# Reading a helical binder against a ribonuclease HI family protein

## The two chains and the site

The target is a ribonuclease HI family protein from Chthonomonadales, and the sequence shown may be one domain of it. Enzymes of this family typically cut the RNA strand of RNA-DNA hybrids.

Target sequence: MSLSQTGGSEKKVGESTSKFWKAWVDGAARGNPGPAGIGVHIEDADGKVLKEVGEPLGRTTNNVAEYSAMVRALEEALALGCAHLLVYTDSELMAHQINGKYAVKAVHLKPMFARVQQLLAHFDSVKVQHVRRELNKKADALSNVGADAVQ

The binder is a minibinder of 72 residues.

Starting binder sequence: MSEEEERRLFERLVRAFRELIERLPEDKQREYYEALEIMEGLFRGPPRFSRRVYLIYAIFFAENLRADVDAQ

Here is the predicted structure of the unmutated complex.
Amino acid sequence: MSLSQTGGSEKKVGESTSKFWKAWVDGAARGNPGPAGIGVHIEDADGKVLKEVGEPLGRTTNNVAEYSAMVRALEEALALGCAHLLVYTDSELMAHQINGKYAVKAVHLKPMFARVQQLLAHFDSVKVQHVRRELNKKADALSNVGADAVQ
Amino acid sequence: MSEEEERRLFERLVRAFRELIERLPEDKQREYYEALEIMEGLFRGPPRFSRRVYLIYAIFFAENLRADVDAQ
């Protein structure tokens, strides 16, 4: 990932989302903590699927798995050259924490929250939005494949 | 780095972190031990992304635990 961007960076643009890539993220844990996995699905602005991740993630909590999926999605998008990203999650808690509506009080979530904030700062424009579970089915399926693969 | 070298480093880090946690007030100790358990669970996961998430925790501990101890 390169930090070299054009010098005339105007990030606040009240424009449509037609130039935005989209990512869907989900974490799954079988117990709290338990065997966990992450799911990530990324499309470019035209709806072309660019990346799918369904991977195991040790034993952890659902919220850590959700944040881990977010970190992975942001990393993959930046590596692919994404400048404008819209990220969907069915975790209302995480979306509100990332968007500043809820404080992150649990010490065990603070490392992940801090990493997400670092990654978000690299985008020209990024939005994190809560969606109903029914609108997050691909990421949900991928995260379950990951969780079921944990030994 | 070999699997054995990684495990040895992990064990040294956990020991160092436990020693620092022990210097904190009891309520802070409980919070950090909870986070340490998460870090351990991630380390024992697959040697791919789970290990990178473990490193996020290890870095967080290195940056913040000492500062909390010094604030006591």

The binder meets the target with its helices 2 and 3 and the loop joining them. On the target, one helix offers Val64, Ser68, Val71, Arg72 and Glu75. A second stretch, from Val107 to Arg115, is greasy at Pro111 and Met112 and positively charged at Lys110 and Arg115. Between them lie Ile38, Glu55, Pro56 and the loop from Leu57 to Thr61.

In the starting design, the binder's Ile38 sits against the target's Val64 and His108, Phe49 against Ile38, Leu57, Ser68 and Arg72, and Phe60 against Lys110 and Pro111. The binder's Arg52 forms a salt bridge with the target's Glu75, and its Tyr57 hydrogen-bonds to the backbone of His108.

Structures and outcomes here are all computed, not measured: they are likely, but nobody has verified them.

## The middle of helix 3

Problem: Is this binder improved by valine 53 to leucine and asparagine 64 to glutamine, both in helix 3?

Solution: It appears so; predicted binding is better, and both replacements carry forward into the current lead. Val53 packs against the target's Leu57 and Met112, while Leu53 meets Ser68 and Met112. Residue 64 has no steady contact in either form. Leucine's larger greasy side chain may suit this spot, though the two replacements are not separated.

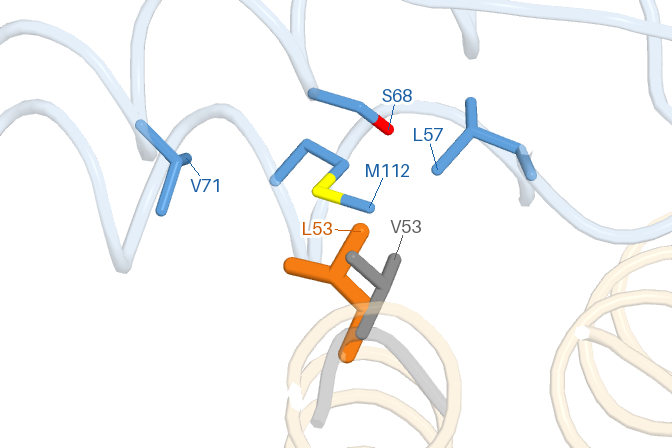
Valine 53 to leucine on the binder, with the old side chain in gray, the new one in orange and the target's Leu57, Ser68, Val71 and Met112 in blue. Only one of the repeated predictions is pictured each time, with dashes for its possible hydrogen bonds; the text counts only contacts that most of the models share.

## Helix 2 and the connecting loop

Problem: After isoleucine 38 to glycine in helix 2 and isoleucine 56 to valine in helix 3, how well does this binder bind?

Solution: Probably less well than before, so the current lead stands. Ile38 rests on the target's Val64 and His108; Gly38 touches nothing steadily. Val56 keeps Arg115 but loses Pro111. The likeliest reason is that glycine has no side chain to cover the greasy patch, but the valine could contribute too.

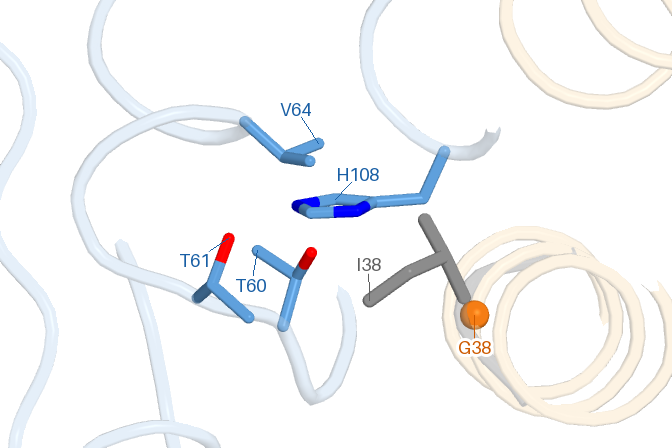
Isoleucine 38 to glycine on the binder, near the target's Thr60, Thr61, Val64 and His108.

Problem: What does leucine 42 to aspartate, at the end of helix 2, do to binding when combined with proline 46 to isoleucine in the loop?

Solution: It is predicted to weaken binding severely, and neither replacement is kept. In the current lead, Leu42 brushes the target's Arg59 and Met112, and Pro46 packs against Pro56 and Leu57. For this variant the model settles on no reliable placement, so there are no new contacts to read. Swapping a greasy side chain for a charged one may be part of the cause.

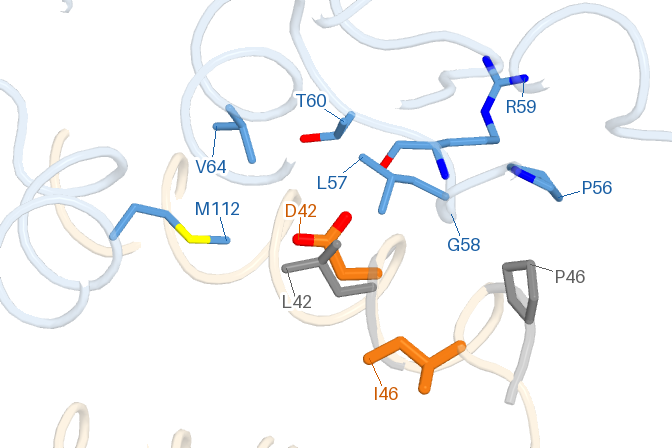
Leucine 42 to aspartate and proline 46 to isoleucine, with the variant laid onto the earlier design's pose, beside the target's Pro56, Leu57, Gly58, Arg59, Thr60, Val64 and Met112.

Problem: Would glutamate 34 to arginine and alanine 35 to valine, neighbours in helix 2, tighten or loosen the grip on the target?

Solution: Loosen it, by prediction, and the current lead is unchanged. This happens despite apparent gains: Arg34 hydrogen-bonds to the target's Asn32 and packs on His108, which Glu34 only grazes. Val35 keeps alanine's contacts with Val107 and His108. The contacts don't explain the loss.

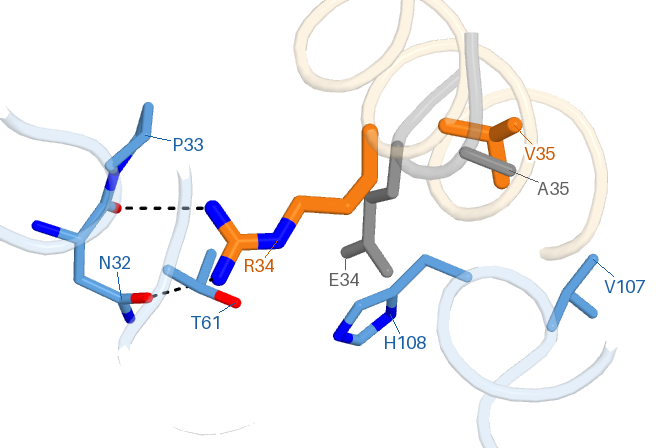
Glutamate 34 to arginine and alanine 35 to valine on the binder, near the target's Asn32, Pro33, Thr61, Val107 and His108.

Problem: How would you characterise the impact of tyrosine 32 to valine in helix 2, glycine 45 to aspartate in the loop and phenylalanine 60 to valine in helix 3 on the bound state?

Solution: The bound state is predicted to be strongly destabilised, and all three replacements are dropped. Tyr32 loses its packing on the target's Val107. Phe60 covers Val107, Lys110 and Pro111, whereas Val60 keeps only Pro111. The binder also shifts, and Pro46 comes away from Pro56 and Leu57. Losing two aromatic rings probably matters, but the shares can't be divided.

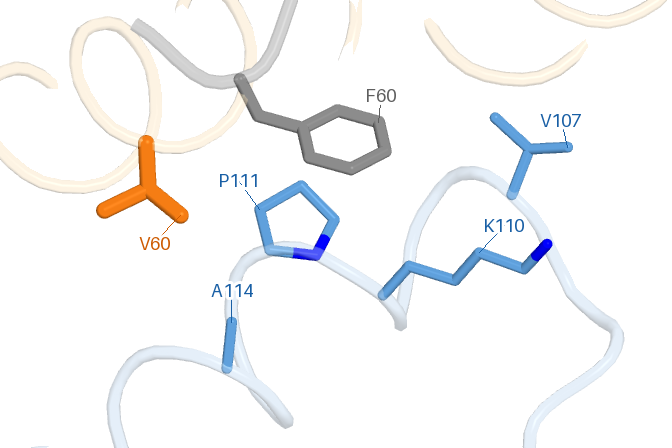
Phenylalanine 60 to valine on the binder, near the target's Val107, Lys110, Pro111 and Ala114.

## The two aromatic positions of helix 3

Problem: Is this binder improved by glycine 41 to threonine in helix 2 and phenylalanine 49 to leucine at the start of helix 3?

Solution: It appears not; predicted binding worsens, and the current lead remains. Thr41 gains packing on the target's Arg59. Phe49, however, spans Ile38, Leu57, Ser68, Val71 and Arg72, and Leu49 holds only Ile38 and Leu57. A smaller side chain without a ring plausibly covers less of this surface.

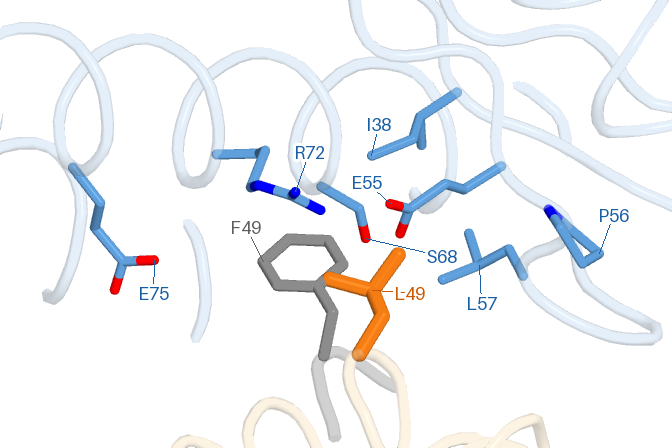
Phenylalanine 49 to leucine on the binder, near the target's Ile38, Glu55, Pro56, Leu57, Ser68, Arg72 and Glu75.

Problem: After alanine 35 to valine in helix 2 and phenylalanine 60 to isoleucine in helix 3, how well does this binder bind?

Solution: Probably far less well than before, and neither replacement is adopted. Val35 again matches alanine's contacts with the target's Val107 and His108. Ile60 keeps Pro111 but gives up Val107 and Lys110, and the binder's Ile56 also loses Pro111. The missing aromatic ring is a reasonable suspect, though valine 35 isn't cleared.

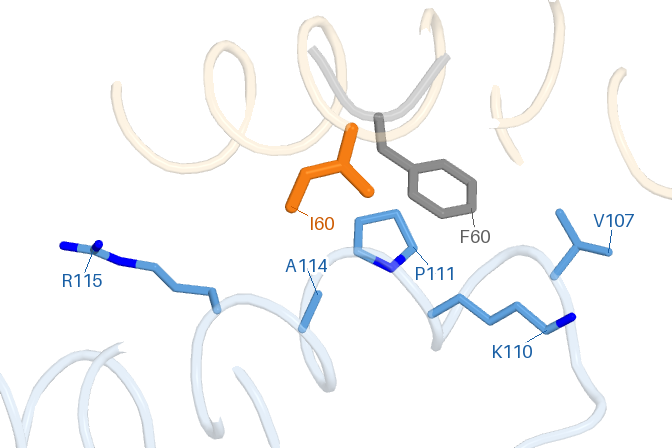
Phenylalanine 60 to isoleucine on the binder, near the target's Val107, Lys110, Pro111, Ala114 and Arg115.

## The loop and its flanks

Problem: What does isoleucine 38 to phenylalanine in helix 2 do to binding, together with proline 46 to leucine in the loop?

Solution: It is expected to weaken binding greatly, so the current lead holds its place. The lead has Ile38 on the target's Val64 and His108, and Pro46 on Pro56 and Leu57. No dependable arrangement emerges for the variant. Phenylalanine may be too bulky where isoleucine fits, but the loop change is an equally open explanation.

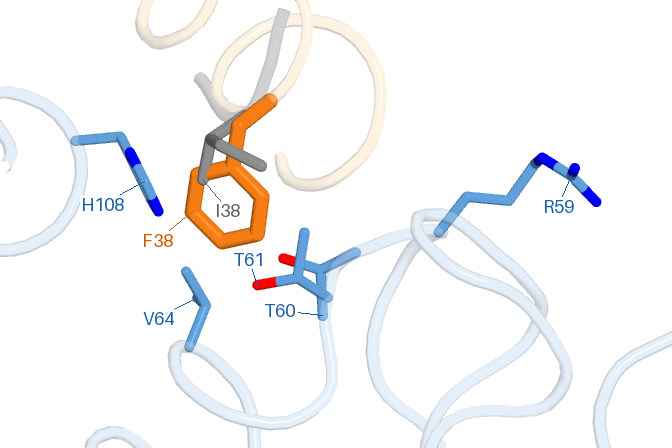
Isoleucine 38 to phenylalanine, with the variant laid onto the earlier design's pose, near the target's Arg59, Thr60, Thr61, Val64 and His108.

Problem: Would proline 46 to phenylalanine in the loop, with phenylalanine 49 to glutamine and phenylalanine 60 to isoleucine in helix 3, tighten or loosen the grip on the target?

Solution: Loosen it, and by a wide margin in the prediction; nothing is carried forward. Phe46 keeps the target's Leu57 but loses Pro56. Gln49 has none of Phe49's steady contacts. Ile60 trades Val107 and Lys110 for Ala114, and the whole binder moves. Polar glutamine is probably a poor substitute on the greasy part of this surface, though three changes are tangled together.

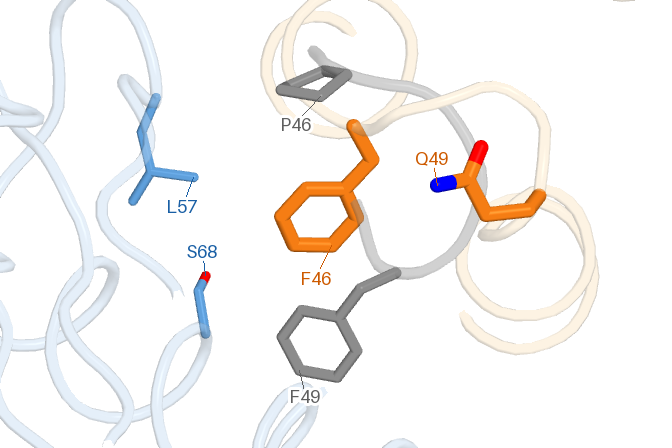
Proline 46 to phenylalanine and phenylalanine 49 to glutamine, with the old binder laid onto the new pose, near the target's Leu57 and Ser68.

Problem: How would you characterise the impact of glycine 45 to serine in the loop and leucine 53 to histidine in helix 3 on the bound state?

Solution: The bound state is predicted to be badly destabilised, and the current lead keeps both original residues. Ser45 does gain hydrogen bonds to the backbone of the target's Leu57 and Gly58. Against that, His53 retains Met112 but loses Ser68, Phe49 loses Ser68 and Val71, and Ser50 loses its hydrogen bond to Gly58. Histidine's polarity may suit this greasy position badly.

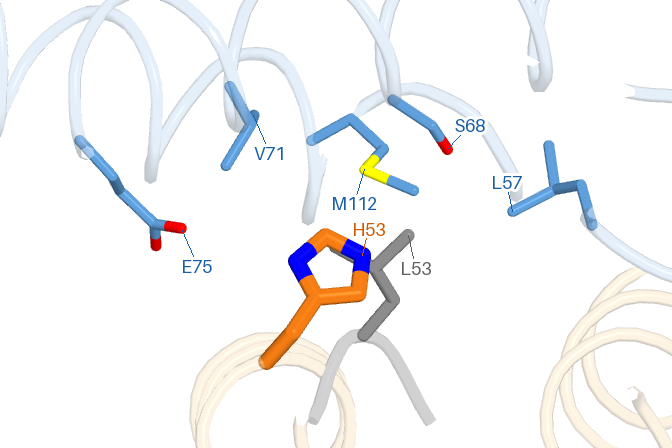
Leucine 53 to histidine on the binder, near the target's Leu57, Ser68, Val71, Glu75 and Met112.

## The charged, polar and greasy anchors

Problem: Is this binder improved by glutamate 37 to aspartate in helix 2, with phenylalanine 49 to leucine and tyrosine 57 to aspartate in helix 3?

Solution: It appears not; predicted binding worsens dramatically, and the lead is untouched. In that lead, Glu37 only skims the target's Pro33, while Phe49 has its broad footprint and Tyr57 packs on His108, Pro111 and Met112. The variant yields no trustworthy pose. Aspartate cannot replace tyrosine's aromatic surface, which may be one cause among several.

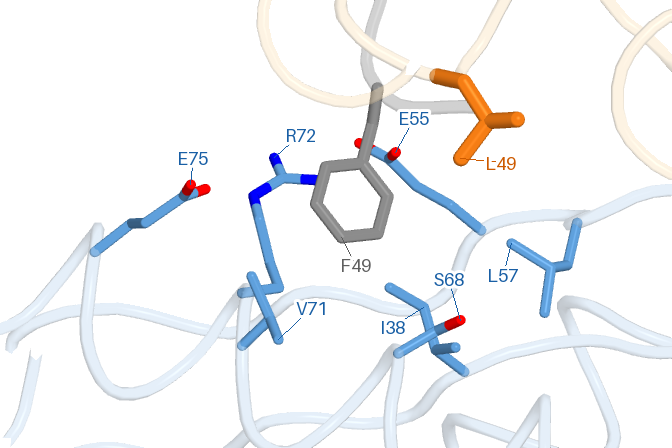
Phenylalanine 49 to leucine on the binder, near the target's Ile38, Glu55, Leu57, Ser68, Val71, Arg72 and Glu75.

Problem: After phenylalanine 49 to tyrosine, arginine 52 to glutamate and leucine 53 to valine, all in helix 3, how well does this binder bind?

Solution: Probably much less well than before, and the current lead survives intact. Its Arg52 forms a salt bridge with the target's Glu75. Glutamate there would set negative against negative, a likely contributor. The model offers no firm placement, so the tyrosine and valine can't be judged separately.

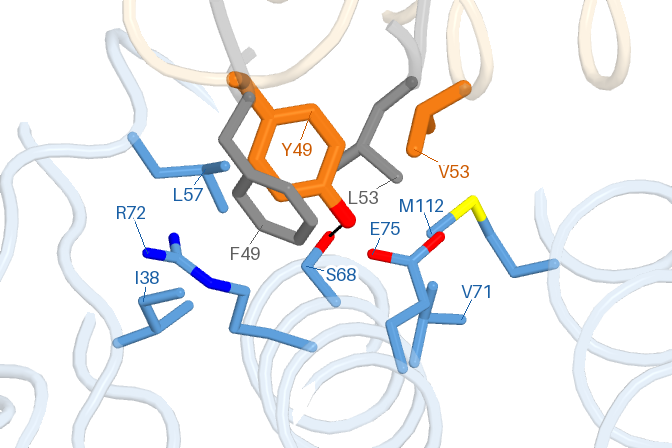
Phenylalanine 49 to tyrosine and leucine 53 to valine on the binder, near the target's Ile38, Leu57, Ser68, Val71, Arg72, Glu75 and Met112.

Problem: What does isoleucine 38 to glutamate in helix 2 do to binding, alongside proline 46 to methionine in the loop and isoleucine 56 to alanine in helix 3?

Solution: It is predicted to weaken binding heavily, and the current lead passes on unchanged. There, Ile38 packs on the target's Val64 and His108, Pro46 on Pro56 and Leu57, and Ile56 on Pro111 and Arg115. The variant's position can't be modelled with confidence. A charged glutamate facing Val64 is a plausible fault, but not an isolated one.

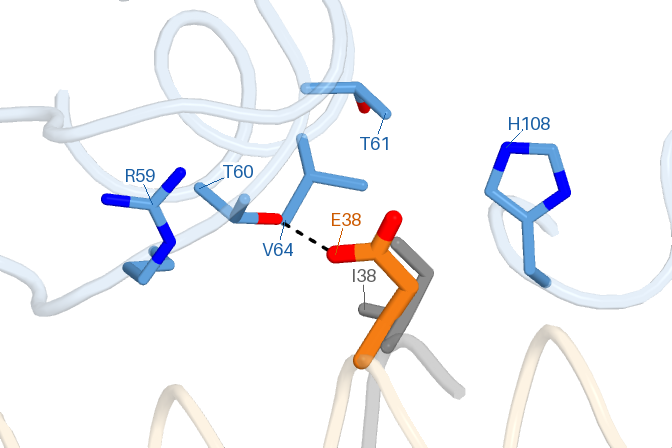
Isoleucine 38 to glutamate on the binder, near the target's Arg59, Thr60, Thr61, Val64 and His108.

Problem: Would proline 46 to leucine in the loop and phenylalanine 60 to methionine in helix 3 tighten or loosen the grip on the target?

Solution: Loosen it considerably, the model suggests, so neither replacement stays. The lead's Phe60 lies on the target's Val107, Lys110 and Pro111, and its Pro46 on Pro56 and Leu57. Again the variant has no clear docked position. Methionine is greasy but not aromatic, which may count against it here; the loop change could matter as well.

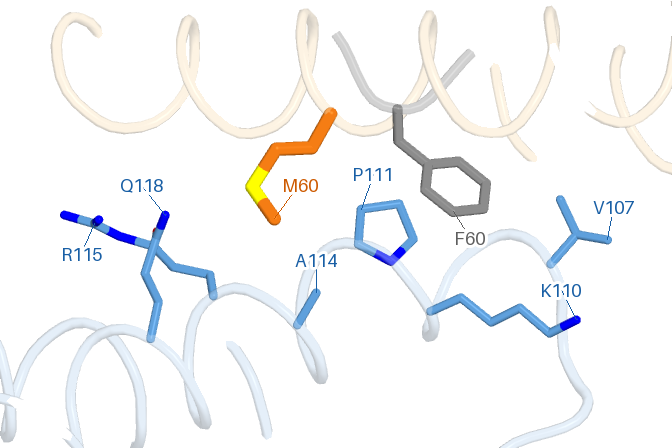
Phenylalanine 60 to methionine on the binder, near the target's Val107, Lys110, Pro111, Ala114, Arg115 and Gln118.

Problem: How would you characterise the impact of arginine 52 to glutamate and tyrosine 57 to asparagine, both in helix 3, on the bound state?

Solution: The bound state is predicted to be profoundly destabilised, and the current lead retains Arg52 and Tyr57. Arg52 pairs with the target's Glu75; Tyr57 hydrogen-bonds to the backbone of His108 and packs on Pro111 and Met112. No convincing complex forms in the model. Reversing the charge opposite Glu75 is a likely problem, with the smaller asparagine possibly adding to it.

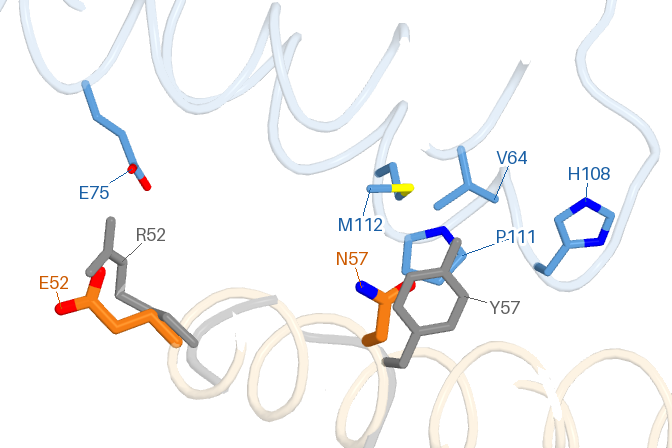
Arginine 52 to glutamate and tyrosine 57 to asparagine on the binder, near the target's Val64, Glu75, His108, Pro111 and Met112.

## The far half of helix 3 and the loop's edge

Problem: Is this binder improved by glutamate 37 to isoleucine in helix 2 and phenylalanine 60 to tryptophan in helix 3?

Solution: It appears so; predicted binding is better, and both replacements join the current lead. Trp60 packs on the same target residues as Phe60: Val107, Lys110 and Pro111. Ile37, like Glu37, just grazes Pro33. Tryptophan's larger aromatic surface may help, but isoleucine 37 could share the credit.

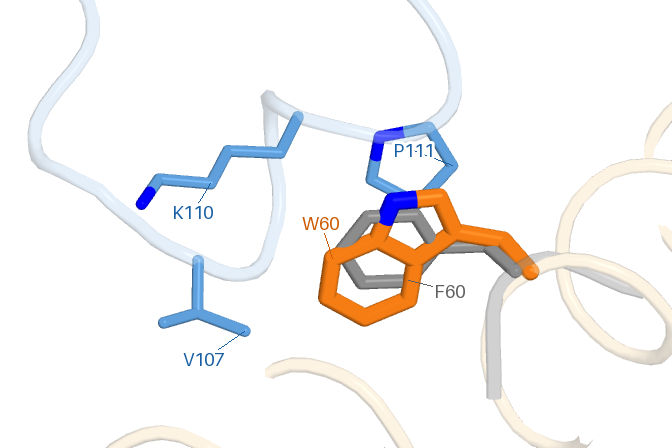
Phenylalanine 60 to tryptophan on the binder, near the target's Val107, Lys110 and Pro111.

Problem: After leucine 55 to glutamate, isoleucine 56 to valine and phenylalanine 61 to leucine, all in helix 3, how well does this binder bind?

Solution: Probably better than before, and all three replacements enter the current lead. Val56 keeps isoleucine's packing on the target's Pro111 and Arg115. Residues 55 and 61 have no steady contact with the target before or after. Arg52 now sits near the like-charged Arg72, which would not be expected to help, so the contacts leave the gain unexplained.

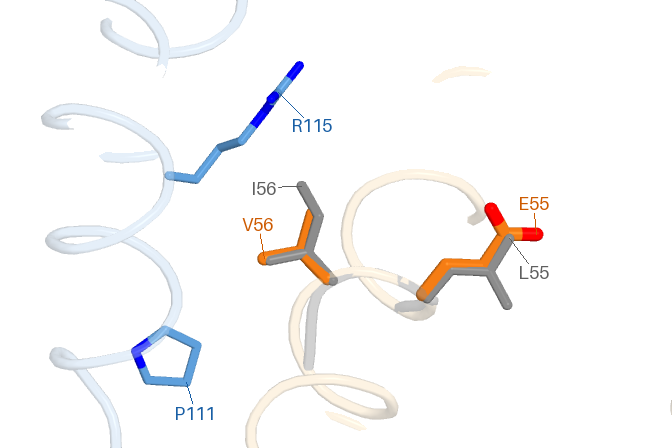
Leucine 55 to glutamate and isoleucine 56 to valine on the binder, near the target's Pro111 and Arg115.

Problem: What does glutamate 19 to alanine in helix 1 do to binding, together with glutamate 40 to alanine in helix 2 and proline 47 to threonine in the loop?

Solution: Nothing notable; predicted binding holds steady, and the current lead is left as it is. Residues 19 and 40 don't steadily touch the target in either form. Thr47 lightly meets Glu55 and Pro56, and Leu42 packs on Leu57, but Ser50 loses its hydrogen bond to the backbone of Gly58. These small shifts may offset one another.

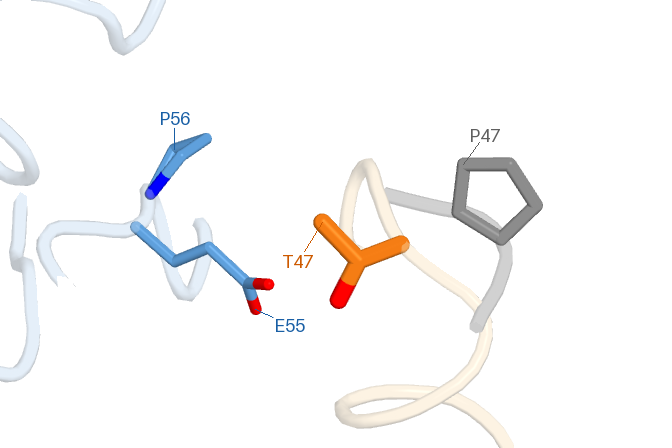
Proline 47 to threonine on the binder, near the target's Glu55 and Pro56.

## The finished complex

The best design is the lead that came out of the leucine 55, isoleucine 56 and phenylalanine 61 replacements. It also carries leucine 53, glutamine 64, isoleucine 37 and tryptophan 60, and is predicted to bind far better than the starting design.

Final binder sequence: MSEEEERRLFERLVRAFRELIERLPEDKQREYYEALIIMEGLFRGPPRFSRRLYEVYAIWLAEQLRADVDAQ

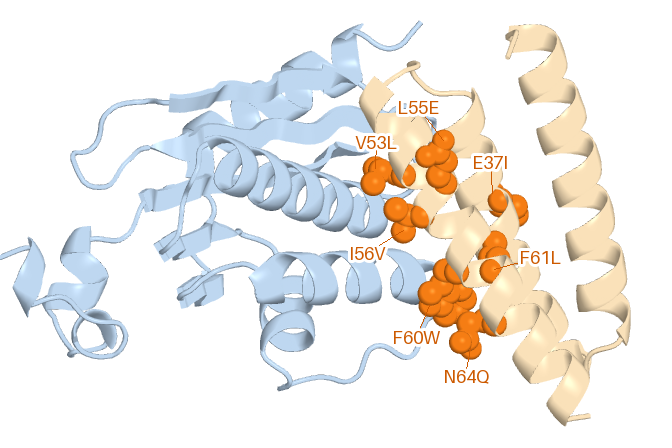
The whole final complex, with the target in pale blue, the binder in pale orange and the side chains that differ from the start as orange spheres.

## What this target wants from a binder

Every variant here combines replacements, so these lessons are what the predictions favor, not isolated proofs.

Helix 3 carries most of the interface. Position 60 favors a broad aromatic side chain over the target's Val107, Lys110 and Pro111: tryptophan appears in a better variant, while valine, isoleucine and methionine appear only in much worse ones. Position 49 favors phenylalanine; leucine, glutamine and tyrosine all come with losses. Position 53 favors leucine, with histidine and a return to valine both in failing combinations. At position 56, valine is acceptable in the final setting, whereas alanine appears only in a much worse variant.

Two polar anchors deserve care. Position 52 favors a positive charge opposite the target's Glu75, and glutamate is best avoided. Position 57 favors tyrosine, which joins aromatic packing to a hydrogen bond; aspartate and asparagine both accompany severe losses.

On helix 2, position 38 favors a mid-sized greasy side chain against Val64 and His108. Glycine, phenylalanine and glutamate all arrive with worse predictions. Alanine 35 is also best left alone, since valine brings no new contact and appears only in weaker variants.

In the loop, proline 46 is the cautious choice beside Pro56 and Leu57: isoleucine, leucine, phenylalanine and methionine all feature in much worse variants, though never alone. Glycine 45 merits similar caution. Positions away from the target, such as 19 and 40, seem more forgiving. Finally, an added contact is no guarantee: arginine 34 and serine 45 both gain hydrogen bonds in variants predicted to bind less well.